The starting design is a 126-residue nanobody modelled against a Rieske (2Fe-2S) iron-sulfur domain protein from Methanosarcinales. It lies across a set of the target's strands, with CDR3 running along one strand and CDR1, CDR2 and the framework gathered around an adjoining aromatic patch.

Target: MDIKGVQVISAGSWVYVMDEKDLKEESPVSVSVNRTSIMLVKKSGKIYAVSNKCAHMECPLSRGTLDGYTIKCPCHDWIFDIRTGEFLVAKEIKIPVFRCMVSNQKIMIDMEGVKL

Starting nanobody: EVQLQASGGGLVQAGGSLRLSCAASGRLSSNSFMAWFRQAPGKEREFVTAIRLSSDSTSYTDSVKGRFTISRDNAKNTVYLEMNSLKPEDTAVYYCATFDLSGYSTIYPNDPEVYWGQGTQVTVSS

A model of the two together, with the target as the first chain:
Amino acid sequence: MDIKGVQVISAGSWVYVMDEKDLKEESPVSVSVNRTSIMLVKKSGKIYAVSNKCAHMECPLSRGTLDGYTIKCPCHDWIFDIRTGEFLVAKEIKIPVFRCMVSNQKIMIDMEGVKL
Amino acid sequence: EVQLQASGGGLVQAGGSLRLSCAASGRLSSNSFMAWFRQAPGKEREFVTAIRLSSDSTSYTDSVKGRFTISRDNAKNTVYLEMNSLKPEDTAVYYCATFDLSGYSTIYPNDPEVYWGQGTQVTVSS
């Protein structure tokens, strides 16, 4: 369940989710798009979007600890690379990664997903 | 390298229609989008619509939904923008663009991965 997420329902692949100014550097947030919970992270001026559901027990990754380009799940400390979705211990375990676009200060996510 | 040629702009009265074309030359990956952006005087270039080349799935900015339709012609490597019920607020230079989805980070309009065509002016008089 997203604590700060706003559900966004849209037809099509590119979906507006929030304004770029509202996403603070290194402060993960969650959004909900078509019932998919997505974590957004701004790091060094780039935005990364990954599934907000930890691959272990589906705990919300946006509540975890960001360190560099990794997010540590708050429940059982599984660590994922936000750029690739890979679990650091076993890279064949991956969470979905989403491509982002910023246009006119609006963050948009490609909801058909991006495979690594 | 991909080159894009946009055409079809013009002057039209409010409520009217126009059809823009964007022809691509060079190789486009199956992971690419072709997209339309627009830029009104004094404003930033904004996303209007896109079509995914692998699936033909489309997306639209809210202000054009129901009035604009993007489509493509596989045989001609061309996308079209049908603009109906035009409003003075649609007045802008319209640009077509293409970009690839294989990266992991955000696409910004000024990124080198984004290829732009020359713009075509659309003017909607009241």
């Amino acid at each position: 369940m997203d604590i700060k997420g706003v559900q966004v329902i849209s037809a099509g692949s590119w979906v507006y989710v929030m304004d770029e100014k509202d996403l603070k550097e290194e402060s993960p947030v969650s959004v909900s798009v078509n019932r998919t919970s997505i974590m957004l992270v701004k790091k060094s001026g780039k935005i990364y979007a990954v599934s907000n559901k930890c691959a272990h027990m589906e705990c919300p990754l946006s509540r975890g600890t960001l360190d560099g380009y990794t997010i540590k799940c708050p429940c059982h400390d599984w660590i994922f690379d936000i750029r690739t979705g890979e679990f650091l211990v076993a890279k064949e375990i991956k969470i979905p990664v989403f491509r982002c676009m910023v246009s006119n200060q609006k963050i948009m996510i490609d909801m058909e997903g991006v495979k690594l | 390298e991909v080159q894009l040629q946009a055409s079809g702009g013009g002057l039209v009265q409010a409520g009217g229609s126009l059809r823009l074309s964007c022809a691509a030359s060079g190789r486009l990956s199956s992971n690419s989008f072709m997209a339309w952006f627009r830029q009104a005087p004094g404003k930033e270039r904004e996303f209007v619509t896109a079509i995914r080349l692998s699936s033909d799935s489309t997306s639209y900015t809210d202000s054009v939904k129901g009035r604009f339709t993007i489509s493509r012609d596989n045989a001609k490597n061309t996308v079209y923008l049908e603009m109906n019920s035009l409003k003075p607020e649609d007045t802008a230079v319209y640009y077509c663009a293409t970009f690839d989805l294989s990266g992991y980070s955000t696409i910004y309009p000024n990124d080198p991965e984004v290829y732009w065509g020359q713009g075509t002016q659309v003017t909607v008089s009241s």

Numbering is sequential along each chain and follows no antibody scheme. All the structures and binding effects here are computed estimates, which only experiments could confirm.

The binder's F33, F47, F99 and L101 surround the target's W14, while its R52 pairs with the target's D110 and E112. In CDR3, the binder's I107 makes backbone hydrogen bonds with the target's C100 and V102, and the binder's Y108 reaches the target's E20. Each variant is compared with the parent sequence, meaning the best design up to that point.

The first mutation is G to I at position 103 in CDR3, where the glycine backbone hydrogen bonds to the target's R99. With isoleucine here, the binder is expected to bind less tightly, so glycine stays. The variant has no reliable pose from which to read contacts. Glycine can adopt backbone angles that a beta-branched residue cannot, and the loop may depend on that freedom.

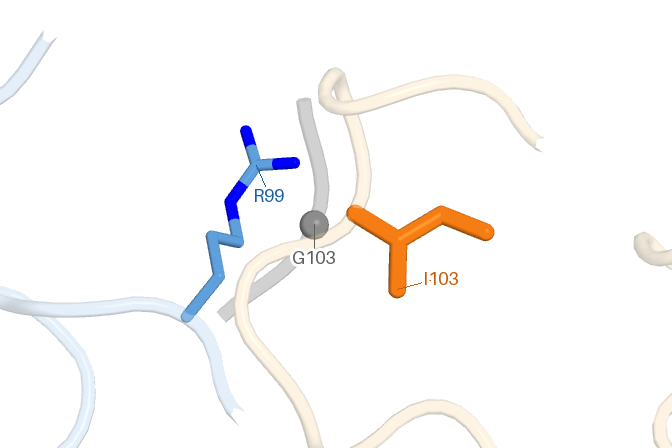
G to I at position 103 beside the target's R99, with the old side chain in gray, the new one in orange and target residues in blue. Only one of the repeated predictions is pictured each time, with dashes for its possible hydrogen bonds; the text goes by what most predictions agree on, which may be fewer bonds.

In CDR2, R52 forms salt bridges with the target's D110 and E112 and also rests against E112. Consider R to H at position 52, which is predicted to worsen binding greatly and is dropped. No dependable binding mode emerges. Histidine is shorter than arginine and mostly uncharged at neutral pH, so it probably offers this acidic pair neither the reach nor the charge it needs.

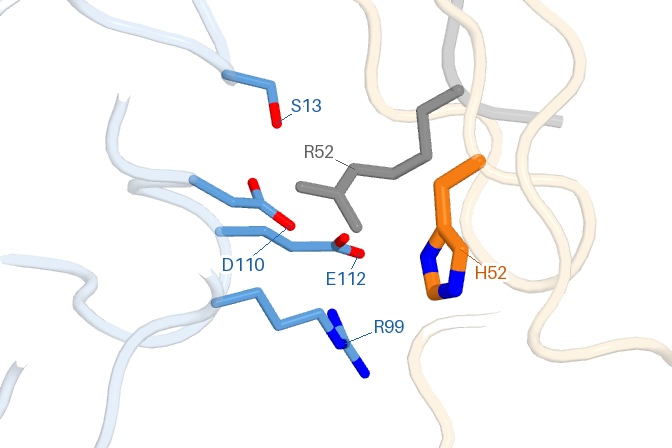
R to H at position 52, with the target's S13, R99, D110 and E112.

Next is F to W at position 33 in CDR1, where the phenylalanine lies against the target's W14 and D110. Relative to the parent sequence, this variant is predicted to bind far worse, and F33 is kept. Its placement on the target is uncertain. The mutation preserves aromatic character, so size is the likelier problem: an indole may not fit among the side chains already clustered around W14.

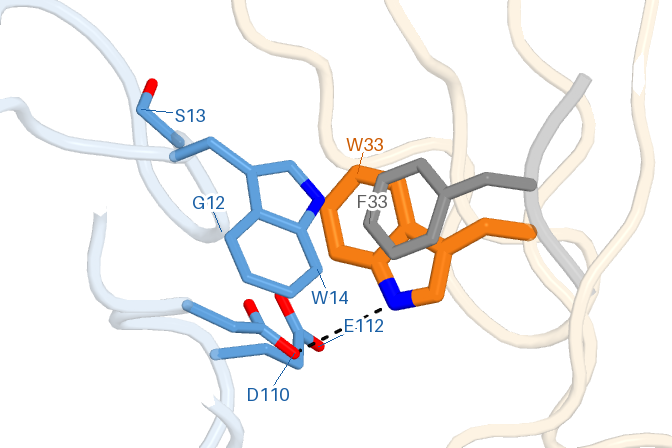
F to W at position 33, with the target's G12, S13, W14, D110 and E112.

Y to R at position 104 replaces a CDR3 tyrosine that leans on the target's R83 and T84. In silico, the mutation should lower affinity sharply, so it is not carried forward. The complex cannot be modelled with confidence. Charge repulsion is a reasonable guess, since the new arginine would sit near the target's R83 and R99.

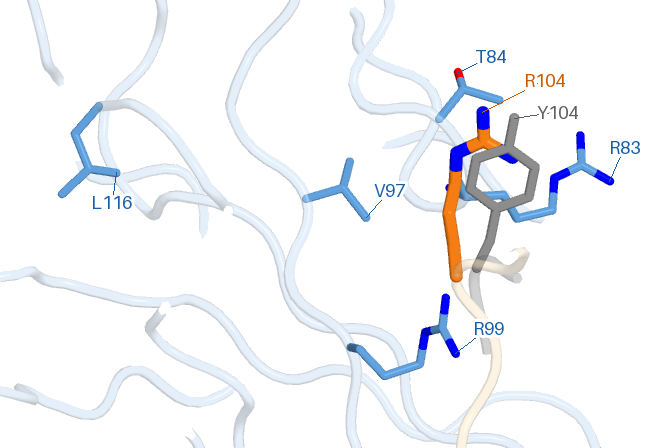
Y to R at position 104, with the target's R83, T84, V97, R99 and L116.

I to R at position 107 changes the residue whose backbone pairs with the target's C100 and V102, and whose side chain touches R99 and M101. With arginine here, the binder is expected to bind much less tightly, and isoleucine remains. Again there is no trustworthy pose. A long, charged side chain is probably hard to accommodate between a methionine and another arginine, and displacing it could disturb the backbone pairing too.

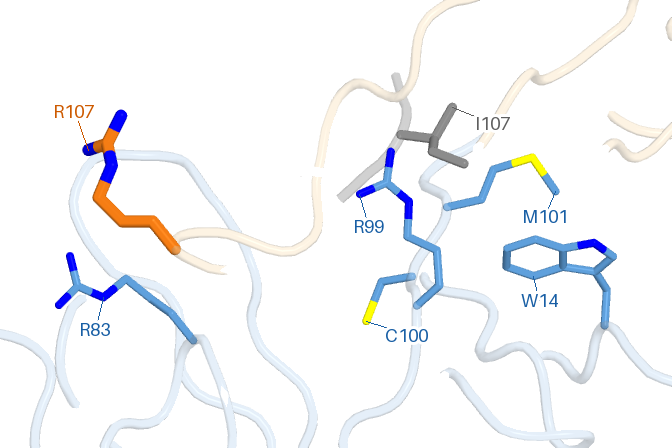
I to R at position 107, overlaid on the parent's pose, with the target's W14, R83, R99, C100 and M101.

One residue along, Y108 hydrogen bonds to the target's E20 and the backbone of G45, and lies against E20 and V102. Consider Y to R at position 108, which is predicted to improve binding and becomes the parent sequence. The arginine forms a salt bridge with E20 while keeping the G45 hydrogen bond and the V102 contact. That charge pairing likely outweighs the cost of approaching the target's positively charged K42.

Elsewhere, the binder's Y104 picks up the target's V97. The binder's F33, S105 and T106 lose their packing on the target's D110, Y48 and I47, respectively.

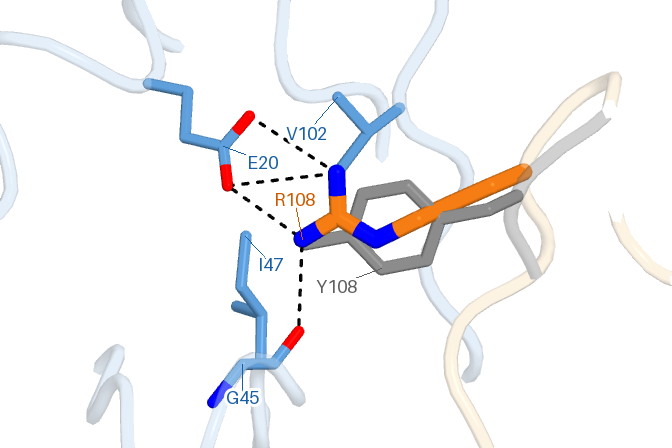
Y to R at position 108, with the target's E20, G45, I47 and V102.

Y to G at position 104 removes the ring that now rests on the target's V97. Relative to the parent sequence, the variant is expected to bind about the same, so tyrosine stays. The glycine only grazes the target's I47, Y48 and R99. The binder's S59 gains a hydrogen bond to the backbone of the target's S13, and the binder's T106 comes away from the target's M101. Since the whole side chain can go with little predicted effect, the ring seems to contribute little.

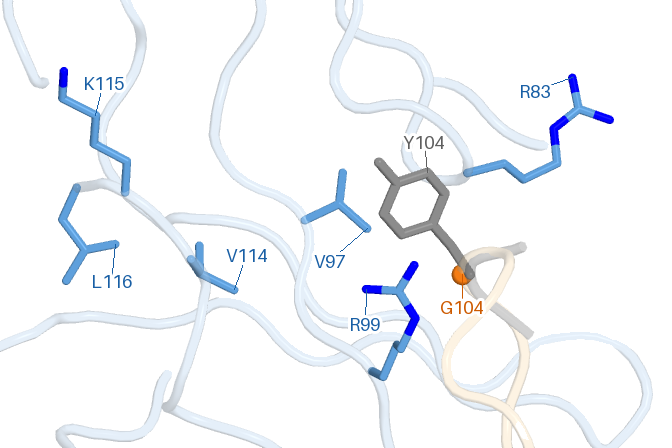
Y to G at position 104, with the target's R83, V97, R99, V114, K115 and L116.

R to P at position 108 replaces the arginine that engages the target's E20, G45 and V102. In silico, this should lower affinity severely, and arginine is retained. No convincing pose is found. Proline cannot reach out with a charge or donate a hydrogen bond, and its ring may also distort the backbone right beside the strand pairing at binder position 107.

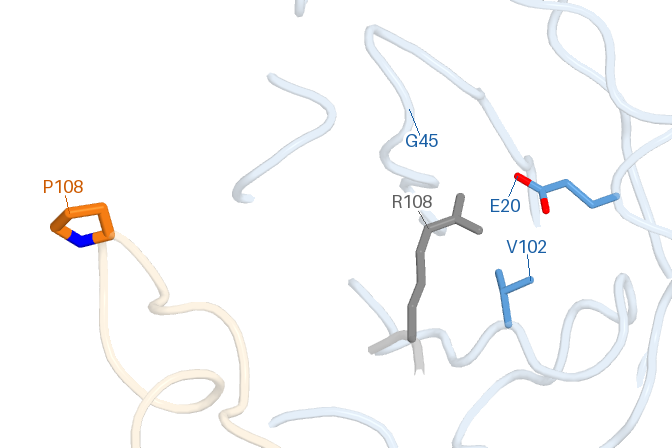
R to P at position 108, overlaid on the parent's pose, with the target's E20, G45 and V102.

Back in CDR2, S to I at position 59 changes a small residue that sits against the target's G12 and W14. With isoleucine, the binder is expected to bind far less tightly, so serine stays. The model cannot settle where this variant sits. The serine lies close to the target's backbone, where there is probably no room for a bulky, branched side chain.

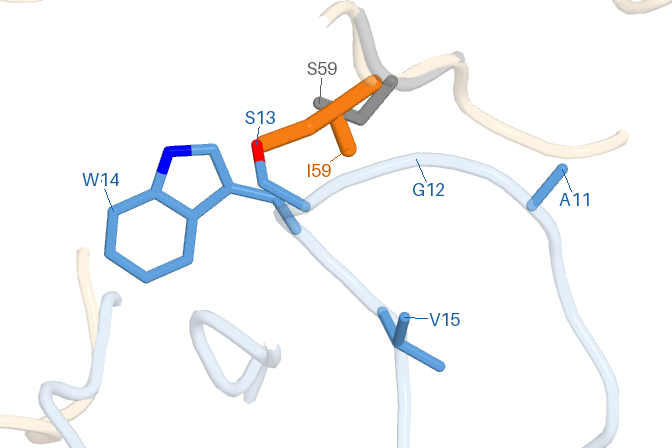
S to I at position 59, overlaid on the parent's pose, with the target's A11, G12, S13, W14 and V15.

The binder's L101 touches the target's W14 and R99, and its backbone hydrogen bonds to R99. Consider L to V at position 101, which is predicted to improve binding and is carried forward alongside R108. The valine itself makes only glancing contact with the target's R99 and D110.

Around it, the binder's F33 regains the target's D110, framework residue F37 meets the target's M101, and the backbone of the binder's D100 takes over the hydrogen bond to R99. The binder's E46 and Y104 lose contact with the target's N104 and V97, respectively. Valine's own contacts don't explain the gain, but a smaller residue may let its neighbors settle more comfortably.

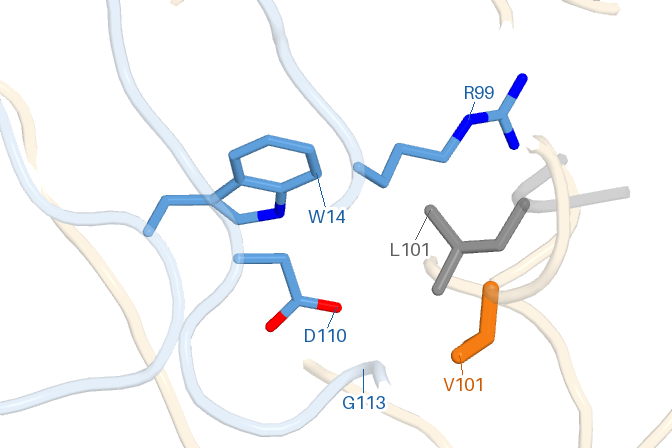
L to V at position 101, with the target's W14, R99, D110 and G113.

Y to G at position 104 comes up again in this new background, where the tyrosine rests on the target's R83. Relative to the parent sequence, it is predicted to bind about as well and is not adopted. The glycine just brushes the target's Y48. This supports the idea that the tyrosine's contacts, which shift from model to model, are peripheral.

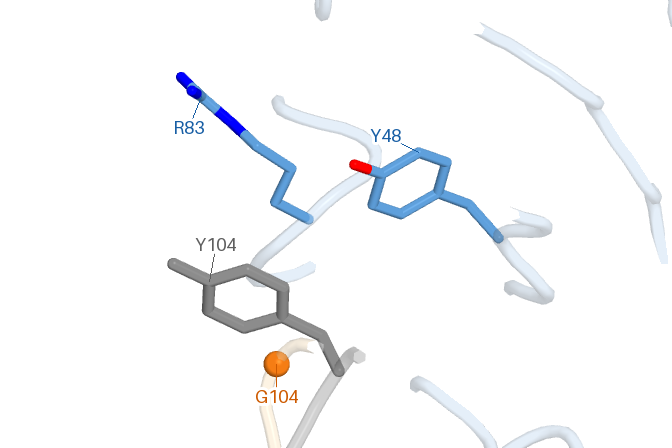
Y to G at position 104, with the target's Y48 and R83.

Y to W at position 104 puts a larger ring in place of that same tyrosine on the target's R83. In silico, this should leave affinity roughly unchanged, and the parent sequence stands. The tryptophan lies against the target's K46 instead. Glycine, tyrosine and tryptophan all give similar predictions here, which suggests that arginine's earlier penalty came from its charge more than its size.

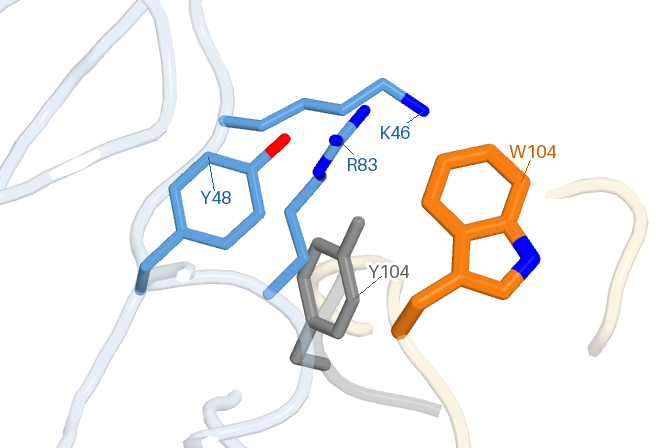
Y to W at position 104, with the target's K46, Y48 and R83.

R to K at position 108 keeps the charge of the residue that pairs with the target's E20, hydrogen bonds to the G45 backbone and touches V102. With lysine, the binder is expected to bind less tightly, so arginine stays. Lysine preserves the salt bridge and the V102 contact, and is no longer close to the target's K42. However, the G45 hydrogen bond disappears, as does the contact between the binder's F99 and the target's M101. Arginine's broad guanidinium group probably suits this site because it can serve E20 and G45 at once.

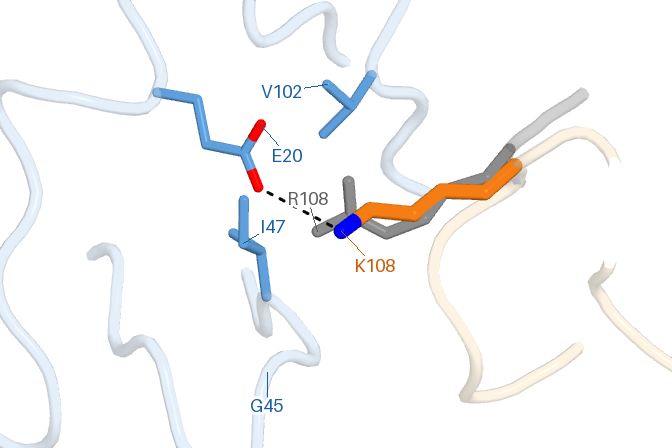
R to K at position 108, with the target's E20, G45, I47 and V102.

I107 now touches the target's W14, R99 and M101, in addition to its backbone pairing with C100 and V102. Consider I to Y at position 107, which is predicted to worsen binding and is set aside. Tyrosine keeps the pairing and the R99 and M101 contacts but loses W14.

The binder's E113 loses its salt bridge to the target's R99, and the binder's F37 leaves the target's M101. The backbone hydrogen bond to R99 moves from the binder's D100 to its V101, which now also lies against R99, and the binder's F33 gains the target's S13. Taken with the arginine result, this suggests a confined site that prefers a compact, nonpolar side chain.

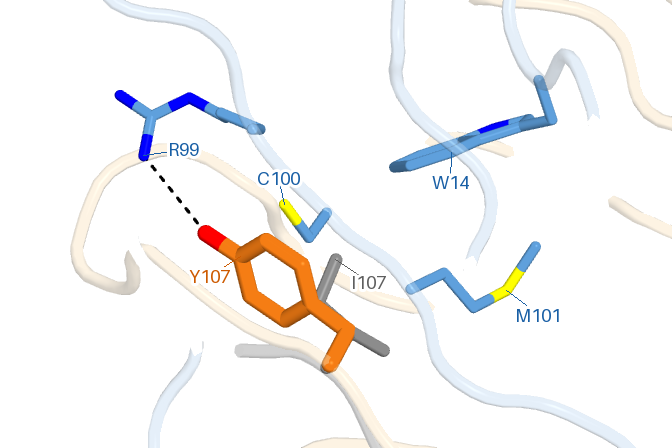
I to Y at position 107, with the target's W14, R99, C100 and M101.

V to P at position 101 replaces the valine that only skims the target's R99 and D110. Relative to the parent sequence, this variant is predicted to bind better, and it is kept. Proline sits against the target's W14 and R99, although the binder loses the contacts of F33 with D110 and F37 with M101, along with D100's backbone hydrogen bond to R99. Proline may combine valine's compactness with the W14 contact that leucine had, and its ring may also stiffen CDR3 in a suitable shape.

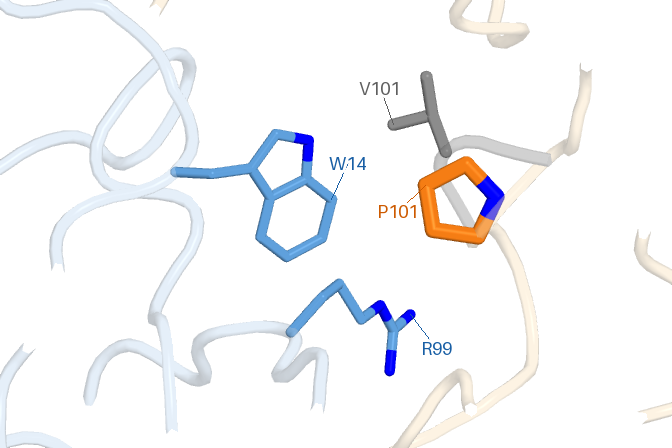
V to P at position 101, with the previous binder overlaid on the new pose and the target's W14 and R99 shown.

That variant is the best design overall. It differs from the start by Y to R at position 108 and L to P at position 101, has a confidently modelled interface, and is predicted to bind far better than the starting nanobody.

Final nanobody: EVQLQASGGGLVQAGGSLRLSCAASGRLSSNSFMAWFRQAPGKEREFVTAIRLSSDSTSYTDSVKGRFTISRDNAKNTVYLEMNSLKPEDTAVYYCATFDPSGYSTIRPNDPEVYWGQGTQVTVSS

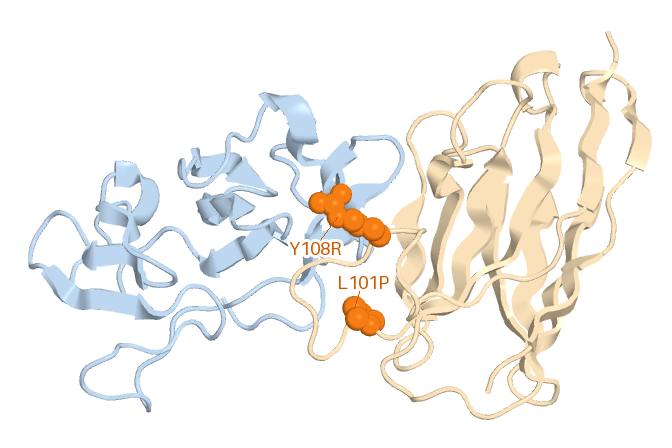
The final complex, with the target in pale blue, the binder in pale orange and the side chains that differ from the start as orange spheres.

For this target, the predictions favor a close-fitting nonpolar cluster around its W14, supplied by the binder's F33, F47, F99 and a compact residue at 101, with proline the best of those tried. They also favor preserving the CDR3 backbone pairing with the target's C100 and V102, with isoleucine at binder position 107. Flanking this core, arginine is preferred at binder position 52 for the target's D110 and E112, and at 108, where it reaches both E20 and the G45 backbone.

The changes to avoid, according to these models, are extra bulk at binder positions 33, 59, 103 and 107, shorter replacements for either arginine, and positive charge at 104 or 107 near the target's R83 and R99. Position 104 otherwise looks permissive, accepting anything tried from glycine to tryptophan as long as it is neutral.